A phenylalanine on a helix of the late transcription coactivator from Enterobacteria phage T4 marked this binding site, with aliphatic side chains beside it and glutamates along the rim. The binder was a helical miniprotein of 94 residues.

Target sequence: MTQFSLNDIRPVDETGLSEKELSIKKEKDEIAKLLDRQENGFIIEKMVEEFGMSYLEATTAFLEENSIPETQFAKFIPSGIIEKIQSEAIDENLLRPSVVRCEKTNTLDFLL

Starting binder: HNLSPRERRRMRRLIRMILLLISIVIMAVFRNGGGSMSDQELADLIVEHIRRIGAPFRDSPEFRRELRRSLRRLAGMQPPRLARILMRVVRRVQ

In silico complex, binder last:
């Protein structure tokens, strides 16, 4: 017999939302966050296209304009944009002339 | 020595870009459970990106001071391993 603690139902019912209603609300909140991040990604893509910015610069400018700390980027920036920033960083490292003789390293794959 | 208001805004933008890149590195390390890079390799990577992005202000004492301050603040928000890596970076920023 699977024991789920359901005795919380009565206290929750007396104070507000049921466990099912809270779960549905959490799901709706997560979907809204995802859609907001996707919209932010479109804005950043337009900045890259219209101003010739790198993805790093455009994302930095976006965070600054919206007063978002850089450490909290993951809440607001979709992974597709982050992947492009990472790809830019890899390209710059892999194209250094001094490492042409070295075997390729997956040093930046680690940042994914 | 004397940064104009425009130069100071550019300096601050470059520091924010550095902080964003480091924050992305930190997230990747957490997601990969430490991965294969050593602490020294991670510090070397971060320092290299700092030097590339900060090149226009490499000789500015204000840039170095503000960057170190921002890195120390960031390090204070991290678990001990990442804090040690970031403090190693701070010591390498002249």
């Amino acid at each position: 017999m699977t024991q789920f603690s359901l005795n919380d139902i009565r206290p929750v019912d007396e104070t507000g939302l049921s466990e099912k209603e809270l779960s549905i609300k959490k799901e709706k909140d997560e979907i809204a966050k995802l859609l907001d991040r996707q919209e932010n990604g479109f804005i950043i893509e337009k900045m890259v296209e219209e101003f010739g910015m790198s993805y790093l610069e455009a994302t930095t400018a976006f965070l600054e304009e919206n007063s978002i700390p850089e450490t909290q980027f993951a809440k607001f920036i979709p992974s597709g944009i982050i992947e492009k920033i990472q790809s830019e960083a890899i390209d710059e490292n892999l194209l250094r002339p001094s490492v042409v003789r070295c075997e390729k390293t997956n040093t930046l794959d680690f940042l994914l | 020595h004397n940064l104009s208001p425009r130069e100071r805004r550019r300096m601050r933008r470059l520091i924010r870009m550095i902080l964003l890149l480091i924050s992305i590195v930190i997230m990747a390390v957490f997601r990969n459970g430490g991965g294969s890079m050593s602490d020294q390799e991670l510090a070397d990577l971060i320092v290299e990106h700092i030097r590339r992005i900060g090149a226009p202000f490499r000789d500015s004492p204000e840039f170095r001071r503000e960057l170190r301050r921002s890195l120390r603040r960031l390090a204070g928000m991290q678990p001990p391993r990442l804090a040690r890596i970031l403090m190693r970076v701070v010591r390498r920023v002249q």

The binder's first helix made most of the starting interface. Its L20, S23, I24 and M27 gathered around that phenylalanine, target F73, while its R13 and R16 formed salt bridges with target E64 and E70. Nothing here was measured: the structures and the effects on binding were computed, and are presumably fair estimates. Each candidate was made from the template, the best design up to that point, and compared with it.

## Candidate 1: M17Q and G35M

Predicted affinity fell sharply with M17Q and G35M. Binder M17 had rested against target L56, E57 and T60, and glutamine kept those neighbours, while loop position 35 had no lasting contact in either form. The binder shifted, breaking the salt bridges from its R13 and R52 to target E64 and E92. A polar amide may suit the surface of target L56 poorly, although the loss of a flexible glycine could also have mattered.

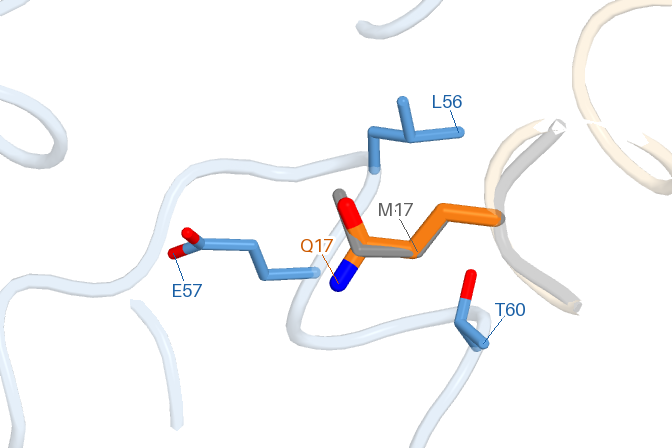
Binder mutation M17Q, with the old side chain in gray, the new one in orange, and target L56, E57 and T60 in blue. In every panel, a dashed line is a polar contact in that particular model; the text counts only contacts that most of the models share.

## Candidate 2: M27T and H49Q

M27T and H49Q left predicted affinity about the same, and the template stood. The smaller threonine still touched target F73, and glutamine, in the binder's second helix, took over histidine's hydrogen bond to target N93. The pose moved and traded some outlying contacts, but each new side chain apparently covered the job of the old one.

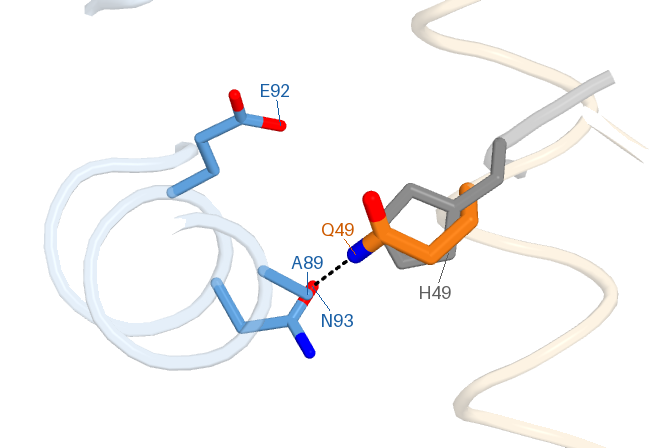
Binder mutation H49Q beside target A89, E92 and N93.

## Candidate 3: L20K and M37W

Combining L20K with M37W caused a steep fall in predicted affinity. Binder L20 had sat among target L56, T59, T60, L63, E70 and F73, whereas M37, in a binder loop, had no regular partner. The mutant could not be placed reliably on the target. Putting a charge into a largely nonpolar pocket was the likelier cause, though the mutations were not separated.

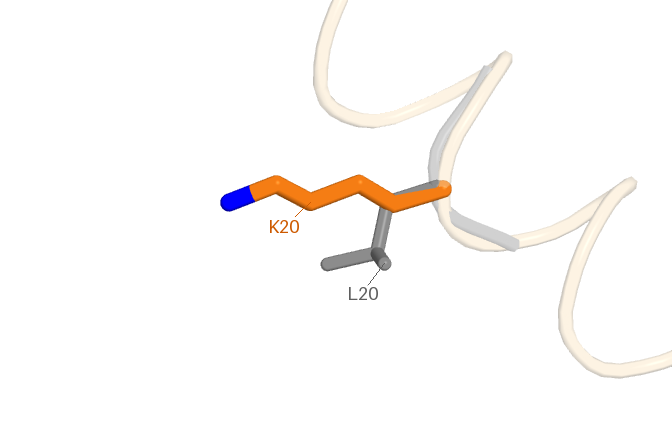
Binder mutation L20K, with the old binder overlaid on the new pose and no target residue near enough to draw.

## Candidate 4: S23Q and M27R

With S23Q and M27R, predicted affinity held steady, so the template did not change. Binder position 23 exchanged target F73 for T71, and R27 only grazed target F73 and A74. As the binder shifted, the end of its first helix reached target V99 and V100, but its L19 and L20 left target E70. These gains and losses may have cancelled.

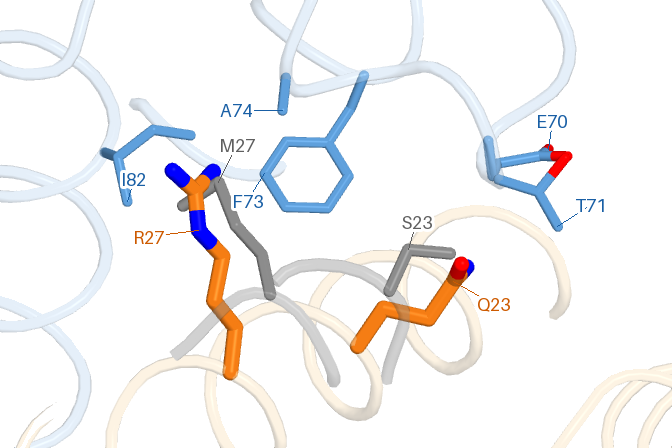
Binder mutations S23Q and M27R near target E70, T71, F73, A74 and I82.

## Candidate 5: S23M and M27R

S23M and M27R raised predicted affinity, and this candidate became the template. Where serine had touched only target F73, methionine spanned T71 and F73, and binder R27 also lay against the ring. In the adjusted pose, binder H49 hydrogen-bonded to the backbone of target L94 and met L95. Only position 23 differed from candidate 4, so alongside R27, methionine was preferred to glutamine, perhaps because a nonpolar chain fits an aromatic surface better.

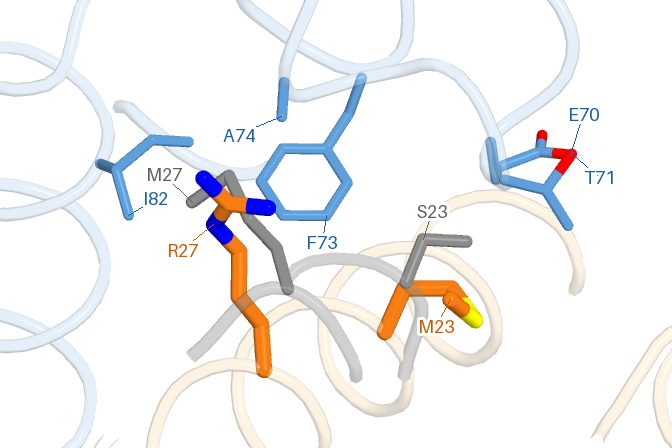
Binder mutations S23M and M27R near target E70, T71, F73, A74 and I82.

## Candidate 6: R13I and M17N

R13I together with M17N sent predicted affinity far below the template's. Binder R13 had paired with target E57 and E64 while lying across T60 and A61, and isoleucine held none of these contacts. At binder position 17, asparagine kept target L56 and hydrogen-bonded to T60 but no longer reached E57. Both the lost charge pairing and the shorter, more polar side chain plausibly contributed.

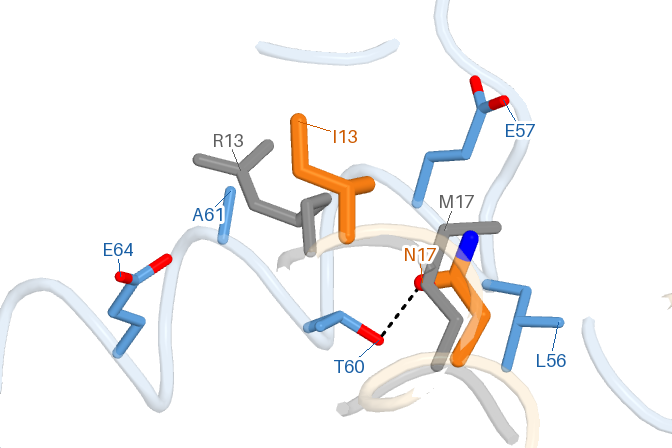
Binder mutations R13I and M17N facing target L56, E57, T60, A61 and E64.

## Candidate 7: L20H

On its own, L20H lowered predicted affinity greatly. The leucine had nestled among target L56, T59, L63 and F73, and with histidine no dependable binding arrangement emerged. This isolated position 20 and agreed with candidate 3: the pocket seemed to need a nonpolar side chain, taking neither a polar ring nor a charged chain.

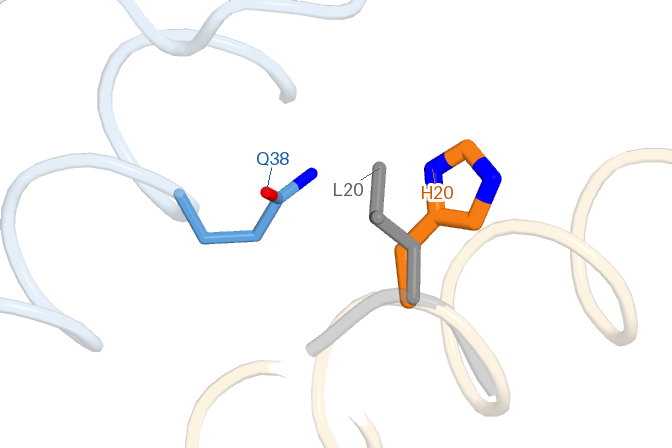
Binder mutation L20H and target Q38, with the old binder overlaid on the new pose.

## Candidate 8: A28W

Predicted affinity probably fell with A28W, which was not kept. Alanine, late in the binder's first helix, had brushed target Q86 and V99, but tryptophan found no stable partner. The binder moved, and its H49 gave up target L94 and L95 for a hydrogen bond to N93. The large ring may not have fitted the earlier pose.

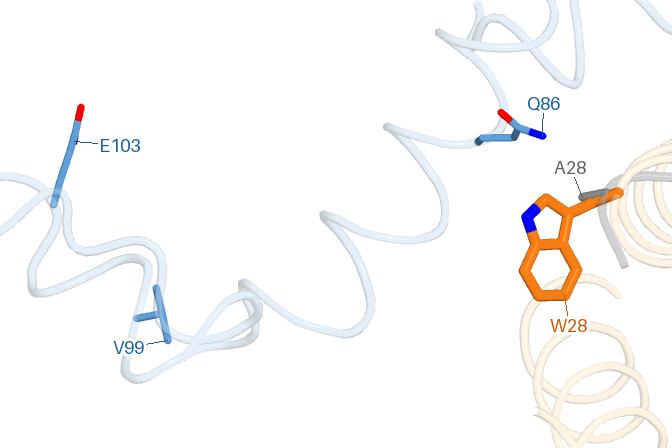
Binder mutation A28W with target Q86, V99 and E103.

## Candidate 9: A28T and L45F

The pair A28T and L45F brought a fall in predicted affinity. Binder A28 had lightly touched target Q86 and V99, as binder L45 had touched target L94 and L95. Threonine now hydrogen-bonded to target Q86 and the backbone of L111, and phenylalanine leaned on L111 too. Meanwhile binder H49 lost its hold on target L94 and L95. New contacts with the target's tail apparently did not make up for leaving that loop.

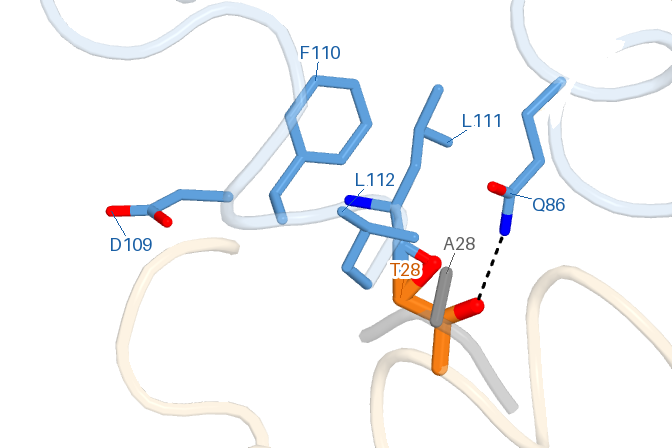
Binder mutation A28T with target Q86, D109, F110, L111 and L112, the old binder overlaid on the new pose.

## Candidate 10: R52T

Predicted affinity rose with R52T, and the mutation joined the template. Arginine and threonine at this second-helix position both lay against target L94. Elsewhere, binder R10 gained a salt bridge to target E57, and binder H49 lost touch with target L95. A compact side chain may sit more easily beside the leucine, but the local contacts did not clearly explain the rise.

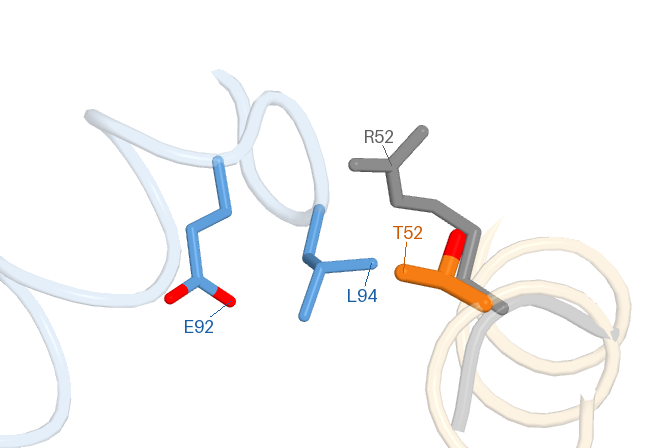
Binder mutation R52T beside target E92 and L94.

## Candidate 11: V25T and H49Q

V25T and H49Q gave a slight rise in predicted affinity, and both were carried forward. Threonine, similar in shape to valine, kept the contact with target L95. Glutamine stayed against target L94, as histidine had, and added a hydrogen bond to its backbone. Binder L21 and L45 also settled onto target L94, and binder V29 onto target V99. A closer fit around this loop may explain the gain, which could not be assigned to either mutation alone.

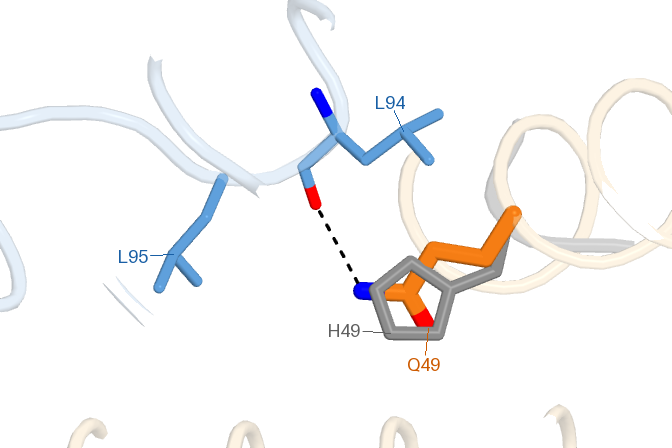
Binder mutation H49Q beside target L94 and L95.

## Candidate 12: M23S and G33F

Little happened to predicted affinity with M23S and G33F, and neither was adopted. Serine kept target F73 but lost T71. In the binder's loop, phenylalanine reached target V99 and C102, where glycine had made no lasting contact, while binder V29 came off target V99. The added aromatic contact brought no evident net benefit.

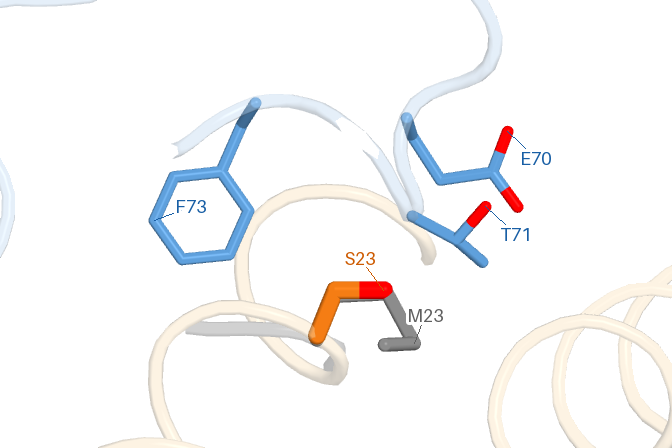
Binder mutation M23S with target E70, T71 and F73.

## Candidate 13: Q49M

Q49M made no appreciable difference to predicted affinity, so glutamine stayed. The methionine side chain could not replace the hydrogen bond to the backbone of target L94, and it only skimmed L94 and L95. Binder L14 and M17 picked up target L112. Either the hydrogen bond was worth little or the distant contacts offset its loss.

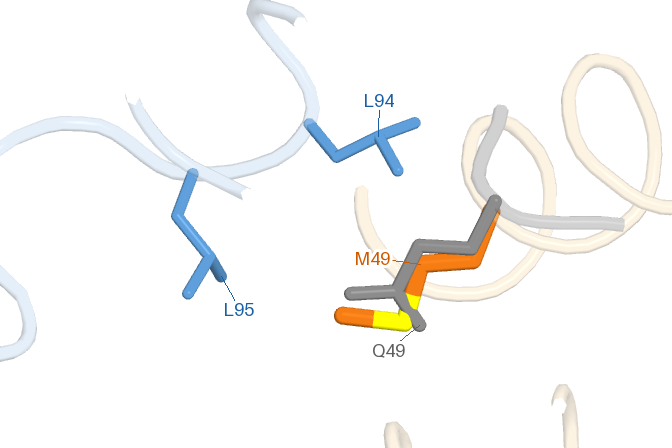
Binder mutation Q49M beside target L94 and L95.

## Candidate 14: M23S

Made alone, M23S left predicted affinity level, and the template kept methionine. Serine again touched target F73 without reaching T71, while binder R16 gained a salt bridge to target E70. Despite the result of candidate 5, methionine therefore appeared dispensable in this background. The similar outcome of candidate 12 suggested that G33F had added little.

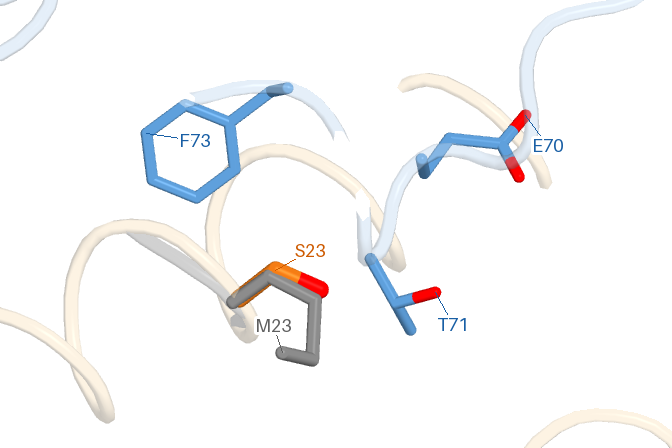
Binder mutation M23S near target E70, T71 and F73.

## Candidate 15: L19R and L21V

After L19R and L21V, predicted affinity was essentially unchanged, and the template was retained. Arginine preserved leucine's contact with target E70 and added a salt bridge to it. The shorter valine kept target L56 but lost L94. Binder R13 also lost its salt bridge to target E64, so one charge pair may simply have replaced another.

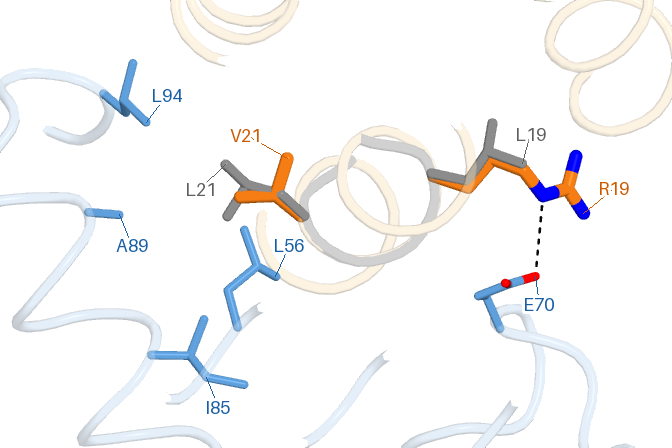
Binder mutations L19R and L21V with target L56, E70, I85, A89 and L94.

## The best design

Candidate 11 was the best overall. It carried S23M, V25T, M27R, H49Q and R52T, and its predicted affinity was far above that of the starting binder, with a confidently modelled interface.

Final binder: HNLSPRERRRMRRLIRMILLLIMITIRAVFRNGGGSMSDQELADLIVEQIRTIGAPFRDSPEFRRELRRSLRRLAGMQPPRLARILMRVVRRVQ

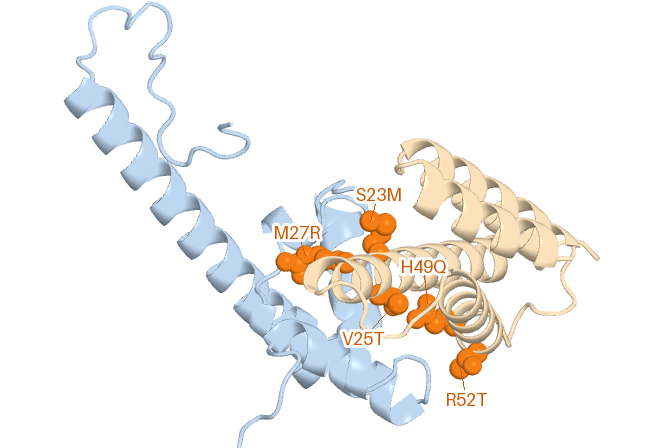
The whole final complex, with the target in pale blue, the binder in pale orange and side chains that differ from the start as orange spheres.

## What the target wanted

The predictions favored a helix with a nonpolar centre and a positively charged flank. The clearest requirement was binder L20, in the pocket formed by target L56, T59, L63 and F73. Binder I24 lay next to it against target F73, I82, I85 and Q86, but was never varied. Methionine at binder position 17 and arginine at 13, the latter pairing with target E57 and E64, also seemed important, although they were changed only in double mutants.

Binder positions 23 and 27, around target F73, were more tolerant: methionine and arginine helped together, yet serine later served about as well at 23. Against target L94 and L95, the predictions favored threonine at binder position 52 and, slightly, T25 combined with Q49, whose hydrogen bond was not essential.

They disfavored polar or charged side chains at binder position 20, and probably amides at 17, loss of the arginine at 13 and bulk at 28. Extra contacts at the edge of the site or on the target's tail were not enough to raise predicted affinity.